# Shaping a minibinder for a bacterial ATPase domain

The target is a histidine kinase/HSP90-like ATPase domain-containing protein from Microbacteriaceae, possibly just one domain of it. Its site is a mostly helical surface of nonpolar and charged side chains, bordered by loops.

Target sequence: MSTSSFEVEATVESLDVVQDHFARWWDGLGIDDPALRFKLETALAEIAANIVEHTRRTDREAGRRYTVDLDATGQELTAVLTDNGRPADVDLGAVTMADVHEESGRGLALAIAALDRLEHRHEHGRNVWTLVCER

Starting binder, 74 residues: MKDDEDDDDDDFFHLIIIYLFNYRKKFFDDDDDDDDFIAELIEDFDEGGDDYKEKEYIFTKVFRYFLKKRLKRV

Folding the sequences together gives this model.
């Protein structure tokens, strides 16, 4: 009931599609917590942008896509983004807020600040990003 | 309800301001009209107080603008 799943092309335009799906999913939850929405919405946009950026840098003409799975329980809101791109070379443990002055890594620092948990792994030919906010 | 939770939300919004301000510095050389518009939105965001619906509106206009501009440079 509290789930939404969709797939988009890894293009700049996908950021608007993701936002539209997120807004509909959020409204359907009936949660009156705008700060929580803002944190998850911001982090989701940053990770989607990172997927698009990585695709543009490595596989621009390959027609890469990514899937977004949104899920809400009584305790957590979760977004999982899965792409079919080359492995993202990221070390989340090394990201600091000083990185806000660098073009790369700046959005990851913001996403880490917004979320209760952010994970990345590459498995079975896919990058999988897991974003968690506690309710 | 705890004041500490409100303080945590304020800390995140201030981080958004720093993030947007740093993007403004790096990209304003290309478009002076955007400079004034962005500066006003950042001030509104910081001065918006407790109206989180207004803050989300500013997020949509400014944060997504910078994300798209960042991606187009790649």
């Amino acid at each position: 009931m509290s789930t939404s799943s969709f797939e988009v092309e890894a293009t700049v335009e996908s950021l608007d599609v993701v936002q539209d799906h997120f807004a509909r999913w959020w409204d359907g939850l009936g949660i009156d917590d705008p700060a929580l929405r803002f944190k998850l919405e911001t982090a989701l946009a940053e990770i989607a942008a990172n997927i698009v950026e990585h695709t543009r840098r490595t596989d621009r003409e390959a027609g890469r896509r990514y899937t977004v799975d949104l899920d809400a329980t009584g305790q957590e809101l979760t977004a999982v983004l899965t792409d079919n791109g080359r492995p993202a070379d990221v070390d989340l443990g090394a990201v600091t807020m000083a990185d806000v002055h660098e073009e790369s890594g700046r959005g990851l620092a913001l996403a880490i600040a917004a979320l209760d948990r952010l994970e990345h792994r590459h498995e079975h030919g896919r990058n999988v990003w897991t974003l968690v906010c506690e309710r | 309800m705890k004041d500490d939770e409100d303080d945590d939300d304020d800390d995140f919004f201030h981080l958004i301001i720093i993030y947007l301000f740093n993007y403004r510095k790096k990209f304003f050389d290309d478009d002076d009209d955007d400079d004034d518009f962005i500066a006003e939105l950042i001030e509104d965001f910081d001065e918006g107080g407790d109206d989180y619906k207004e803050k989300e509106y500013i997020f949509t206009k400014v944060f997504r603008y910078f994300l798209k501009k960042r991606l187009k440079r790649v």

Every structure here is predicted, and every verdict on binding is computed from those structures rather than measured. Each variant is made from, and compared with, the reference, meaning the best design so far. Residues are the binder's unless marked as the target's.

## Helices 1 and 3

Would Lys26 to Glu with Tyr52 to Phe make predicted binding worse or better? Better, and this variant becomes the reference. Lys26 hydrogen-bonds to the backbone of target His101 but sits near the positive target Arg106. Glu26 turns that likely repulsion into a salt bridge, although it approaches the negative target Glu103. In helix 3, Phe52 keeps target Ala35 and adds target Pro34. Either mutation could explain the gain.

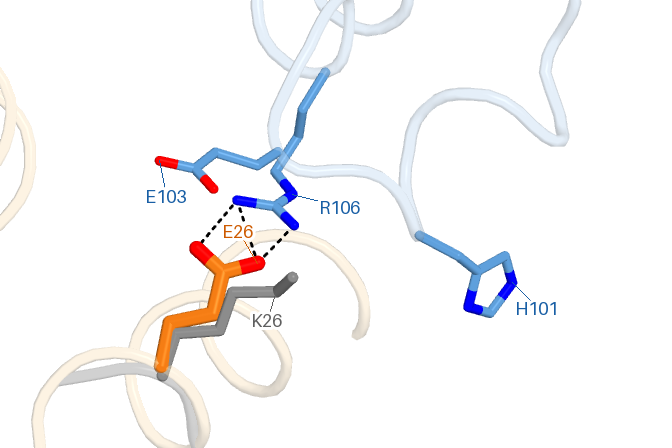
Lys26 (old side chain, gray) to Glu (new, orange), with target His101, Glu103 and Arg106 in blue. Here and below, any dashes link polar atoms that lie close in one sampled model; the text counts only contacts that most of the models share.

Does the variant with Ile18 to Val, Glu26 to Thr and Leu67 to Lys lose affinity? Yes, a large loss is predicted, and the binder cannot be placed reliably. Leu67 rests against target Leu15 and Ala45, a nonpolar spot that probably suits a charge poorly. Thr26 also cannot form a salt bridge, and valine shortens the side chain touching target Val100.

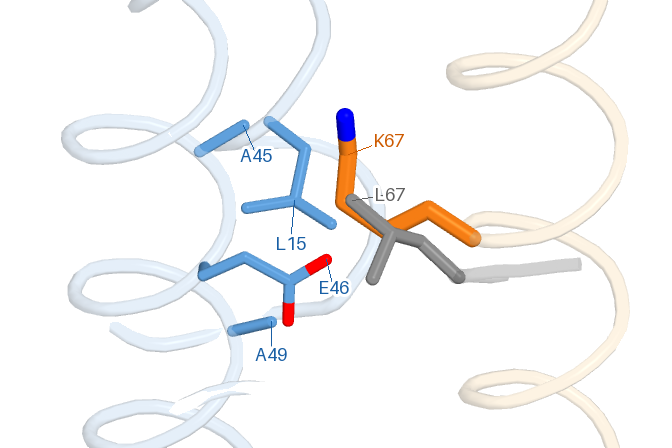
Leu67 to Lys, with target Leu15, Ala45, Glu46 and Ala49.

True or false: Tyr23 to Gln, Lys68 to Asp and Arg70 to Tyr together would cost some binding. True, modelled binding falls sharply and the pose is uncertain. In the reference, Tyr23 touches target Arg106, Lys68 pairs with target Asp16, and Arg70 pairs with target Glu46 and Glu53. Removing positive charges and adding a negative one likely spoils this match.

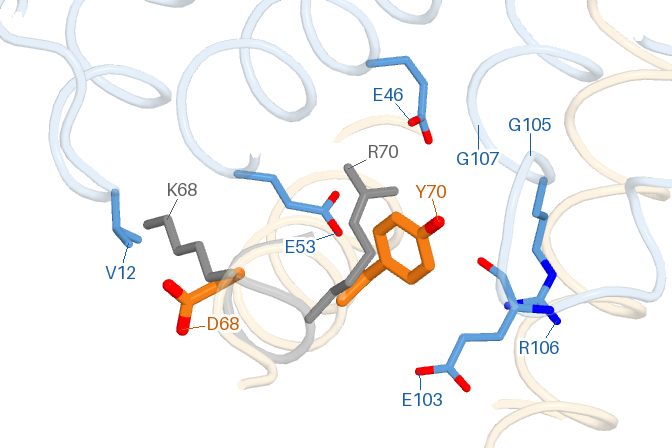
Arg70 to Tyr and Lys68 to Asp, overlaid on the reference pose near target Val12, Glu46 and Glu53.

Is Tyr19 to Arg with Glu56 to Ser an upgrade? Yes, a predicted upgrade, and both mutations carry forward. Arg19 replaces tyrosine's hydrogen bond to target Glu46 with a salt bridge and reaches the backbone of target Gly105. Ser56 gives up a salt bridge to target Arg37 but removes a negative charge beside target Glu41. The combination may better suit this acidic stretch, even though Glu26 loses its bridge to target Arg106.

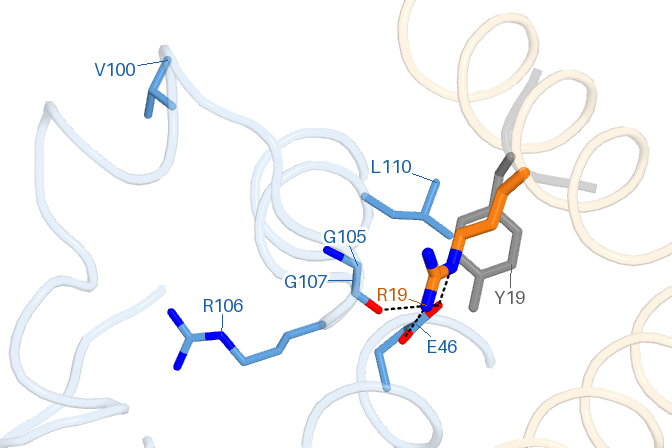
Tyr19 to Arg, with target Glu46, Gly105, Arg106 and Leu110.

## Around helix 3 and the tail

Will the target be bound less tightly after Phe59 to Leu, Arg70 to Lys and Leu71 to Tyr? Yes, far less tightly in the prediction, which yields no trustworthy pose. Leu71 nestles among target Val12, Leu15, Ala49 and Val52, where tyrosine may be too bulky. Changing Phe59 beside target Phe38, or Arg70 beside target Glu53, could also contribute.

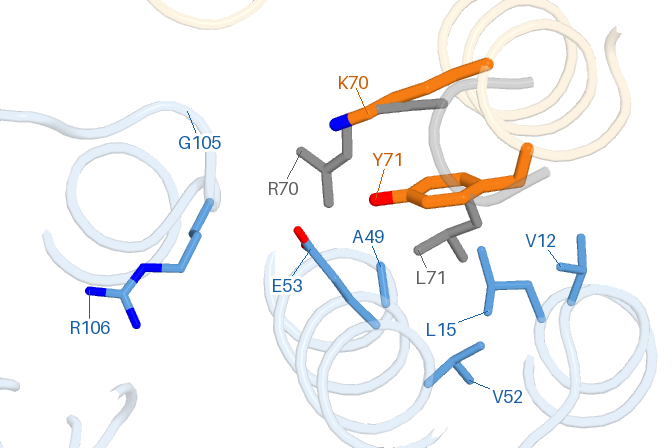
Leu71 to Tyr and Arg70 to Lys, overlaid on the reference pose near target Val12, Leu15 and Glu53.

Would Ser56 to Gln with Val74 to Tyr make binding worse or better? Much worse, as computed, with no dependable placement. Ser56 touches target Phe38, while the terminal Val74 lies against target Glu53, Arg56 and Arg57. Both replacements are larger, but the contacts do not establish a cause.

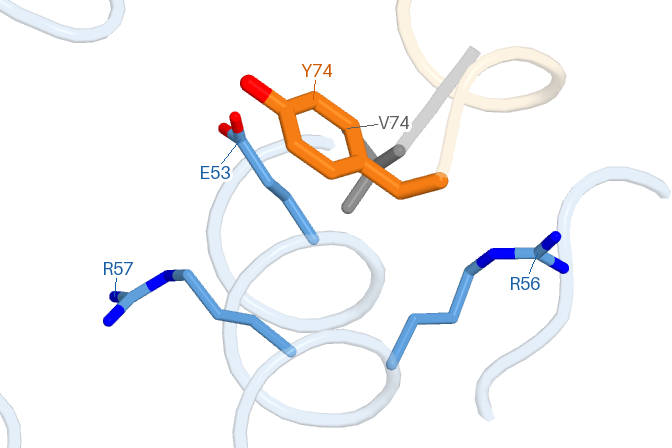
Val74 to Tyr, with target Glu53, Arg56 and Arg57.

Does the variant with Phe45 to Leu and Leu71 to Phe lose affinity? Yes, predicted affinity drops steeply and the pose is unresolved. Loop position 45 loses the ring that meets target Phe38, while a new ring at 71 may crowd the pocket leucine occupies.

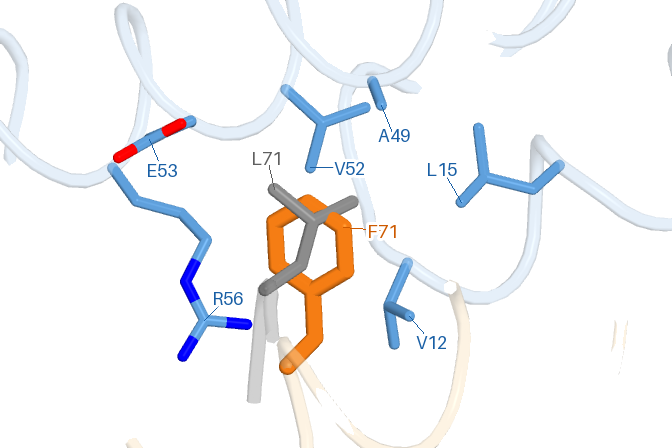
Leu71 to Phe, with target Val12, Leu15, Ala49 and Val52.

True or false: Phe59 to Leu with Arg64 to Tyr would cost some binding. False, predicted binding is about the same, so the reference stays. Leu59 still touches target Phe38. Tyr64 trades arginine's salt bridge to target Asp16 for a hydrogen bond to target Glu41, suggesting that this bridge is replaceable.

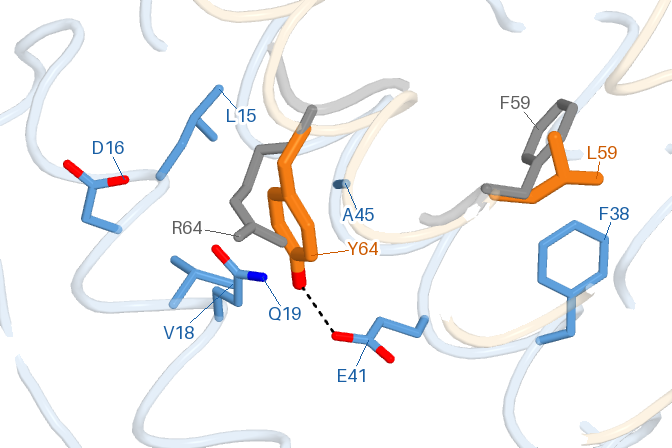
Arg64 to Tyr and Phe59 to Leu, with target Asp16, Gln19, Phe38 and Glu41.

Is the combination of Lys53 to Phe, Lys68 to Ser and Arg70 to Gln an upgrade? No, it is a large predicted downgrade, without a credible pose. Lys53 touches target Pro34, but the likelier problem is that neutral residues at 68 and 70 cannot form salt bridges with target Asp16 and Glu53.

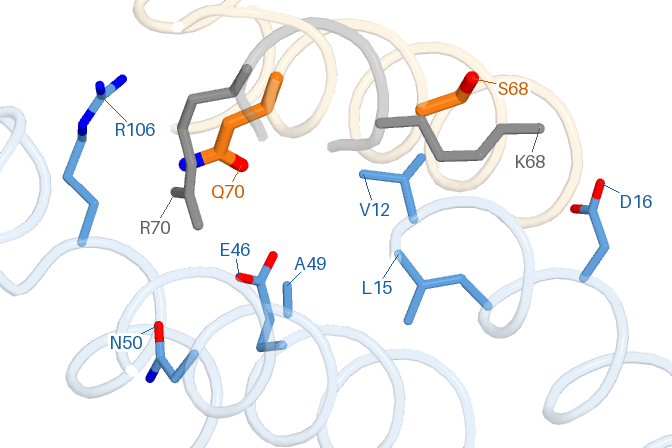
Arg70 to Gln and Lys68 to Ser, with target Asp16, Glu46 and Asn50.

Will the target be bound less tightly after Arg19 to Lys and Leu71 to Phe? Yes, looser binding is expected. Lys19 keeps the bridge to target Glu46 but loses target Gly105 and Leu110. Phe71 occupies leucine's pocket yet no longer touches target Leu15, so a ring can enter but perhaps fits less well.

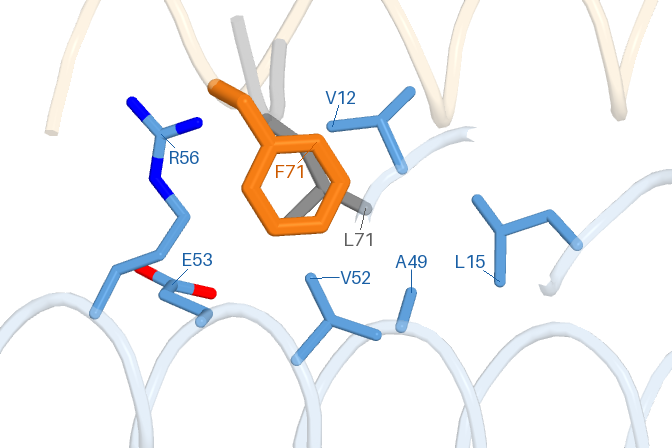
Leu71 to Phe, with target Val12, Leu15, Val52 and Arg56.

Would Arg70 to Met with Leu71 to Phe make binding worse or better? Far worse in the model, which leaves the placement in doubt. Methionine is long but uncharged, so losing Arg70's bridge to target Glu53 plausibly adds to any cost of the ring.

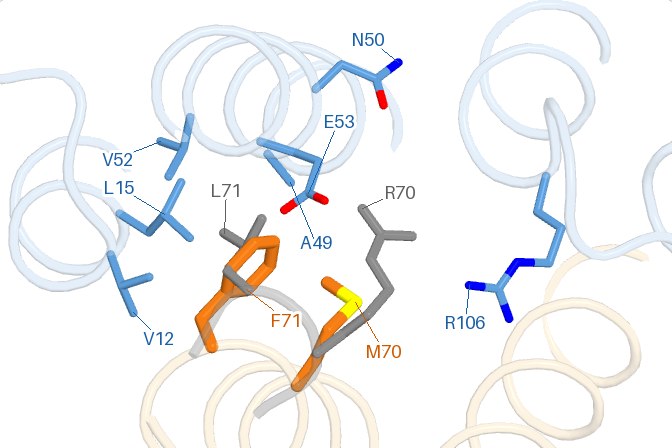
Leu71 to Phe and Arg70 to Met, with target Leu15, Ala49, Asn50 and Glu53.

## The helical faces and their flanks

Does the variant with Asp8 to Tyr, Phe12 to Leu and Leu67 to Val lose affinity? Yes, computed affinity falls. Phe12 spans target Phe38, Lys39, Thr42, Leu110, Ala113 and Ala114, whereas leucine keeps only target Phe38 and Ala114. Val67 loses target Ala45 and Ala49. Neither residue at position 8 makes lasting contact, so reduced packing is the likely cause.

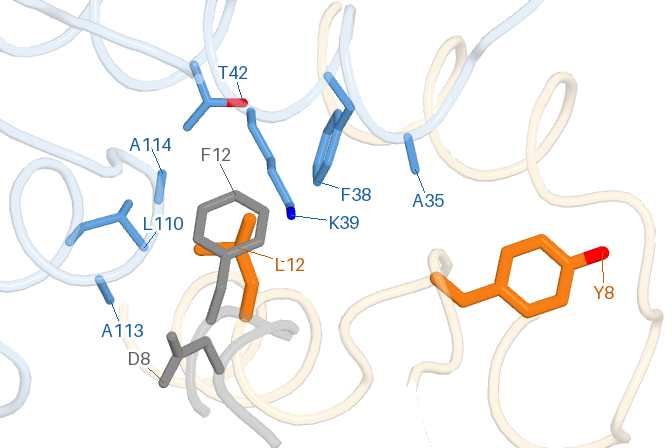
Phe12 to Leu and Asp8 to Tyr, with target Phe38, Lys39, Leu110 and Ala114.

True or false: Ser56 to Arg with Arg70 to Thr would cost some binding. True, the predicted loss is large and the binder sits differently. Position 56 moves from target Phe38 to target Glu46 and Asn50. Thr70 lacks the bridge to target Glu53 and only grazes target Phe38 and Lys39. Arg56's new salt bridge to target Glu46 apparently cannot compensate.

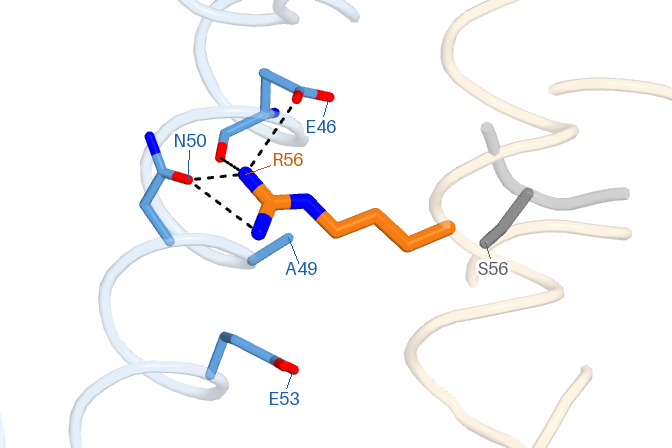
Ser56 to Arg near target Glu46, Ala49 and Asn50, with the reference overlaid on the variant's pose.

Is Arg64 to Asp with Leu67 to Phe an upgrade? No, it is a severe modelled downgrade, with no reliable pose. Asp64 may repel target Asp16, arginine's former partner, while Phe67 may overfill the space by target Leu15, Ala45 and Ala49.

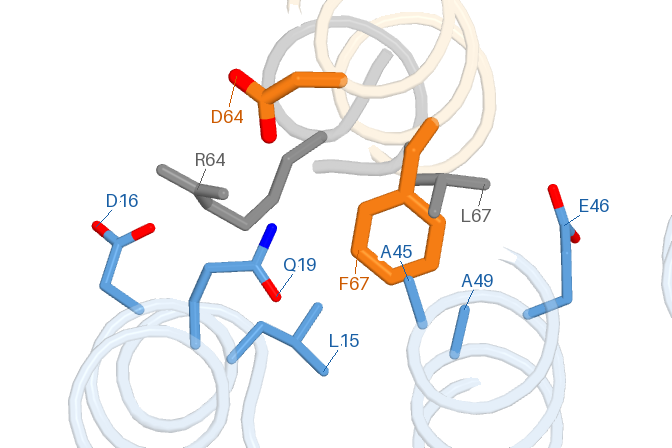
Leu67 to Phe and Arg64 to Asp, with target Leu15, Asp16, Ala45 and Ala49.

Will the target be bound less tightly after binder Leu15 to Tyr and Lys68 to Asn? Yes, much weaker binding is predicted, and the arrangement is uncertain. Asn68 cannot keep the salt bridge to target Asp16. Binder Leu15 only brushes target Ala109, Leu110 and Ala113, so tyrosine's role is unclear.

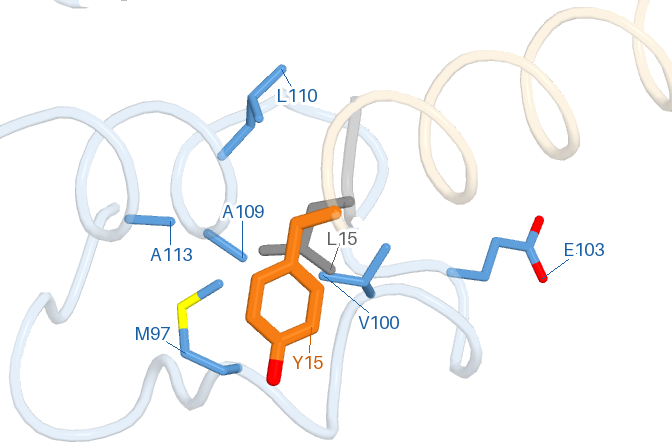
Binder Leu15 to Tyr, with target Met97, Val100, Ala109 and Leu110.

Would Ile17 to Arg, Arg64 to Val and Leu71 to Ile make binding worse or better? Far better by prediction, and this variant becomes the reference. Val64 keeps target Leu15 while dropping target Asp16 and Gln19. Ile71 retains leucine's nonpolar partners, and neither residue at 17 steadily touches the target. Nearby, Leu67 now meets target Glu46 and Arg70 regains a salt bridge to it. Helix 3 may sit better, but the contacts do not fully explain so large a gain.

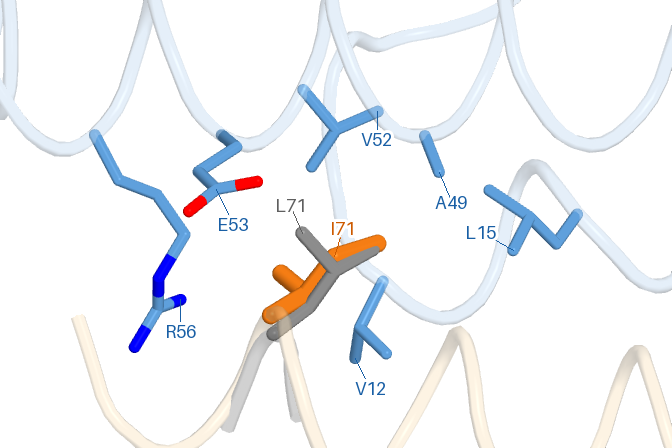
Leu71 to Ile, with target Val12, Leu15, Ala49 and Val52.

Does the variant with Ile16 to Ala and Glu40 to Arg lose affinity? No, modelled affinity is roughly preserved, and the reference stays. Ala16 keeps target Phe38 but loses target Thr42 and Leu110. Phe12 picks up target Thr42, perhaps compensating. Position 40, in helix 2, has no lasting target contact either way.

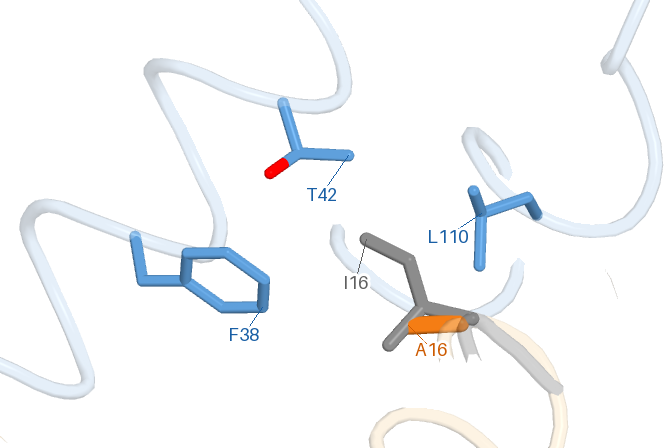
Ile16 to Ala, with target Phe38, Thr42 and Leu110.

## The whole interface

The best design, predicted to bind far better than the start, combines Ile17 to Arg, Tyr19 to Arg, Lys26 to Glu, Tyr52 to Phe, Glu56 to Ser, Arg64 to Val and Leu71 to Ile.

Final sequence: MKDDEDDDDDDFFHLIRIRLFNYRKEFFDDDDDDDDFIAELIEDFDEGGDDFKEKSYIFTKVFVYFLKKRIKRV

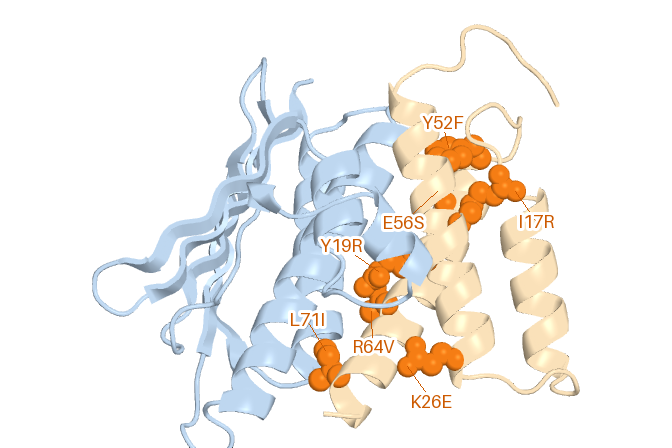
The final complex, with the target pale blue, the binder pale orange and the mutated side chains as orange spheres.

Because mutations come in groups, preferences at single positions are inferences. The predictions favor aromatic residues around target Phe38, notably Phe12, supported by Phe45 and Phe52, with a small neutral residue at 56. Around target Leu15 they favor aliphatic side chains: Val64, Leu67 and Ile71. They also favor positive charges facing the target's acids, with Arg19 at target Glu46, Lys68 at target Asp16, and Arg70 at target Glu46 and Glu53.

Positions 16, 59 and 64 appear to allow some variety. The predictions argue against removing the positive charge at 68 or 70, shrinking Phe12, placing a ring at 71, or making Leu67 charged, smaller or bulkier.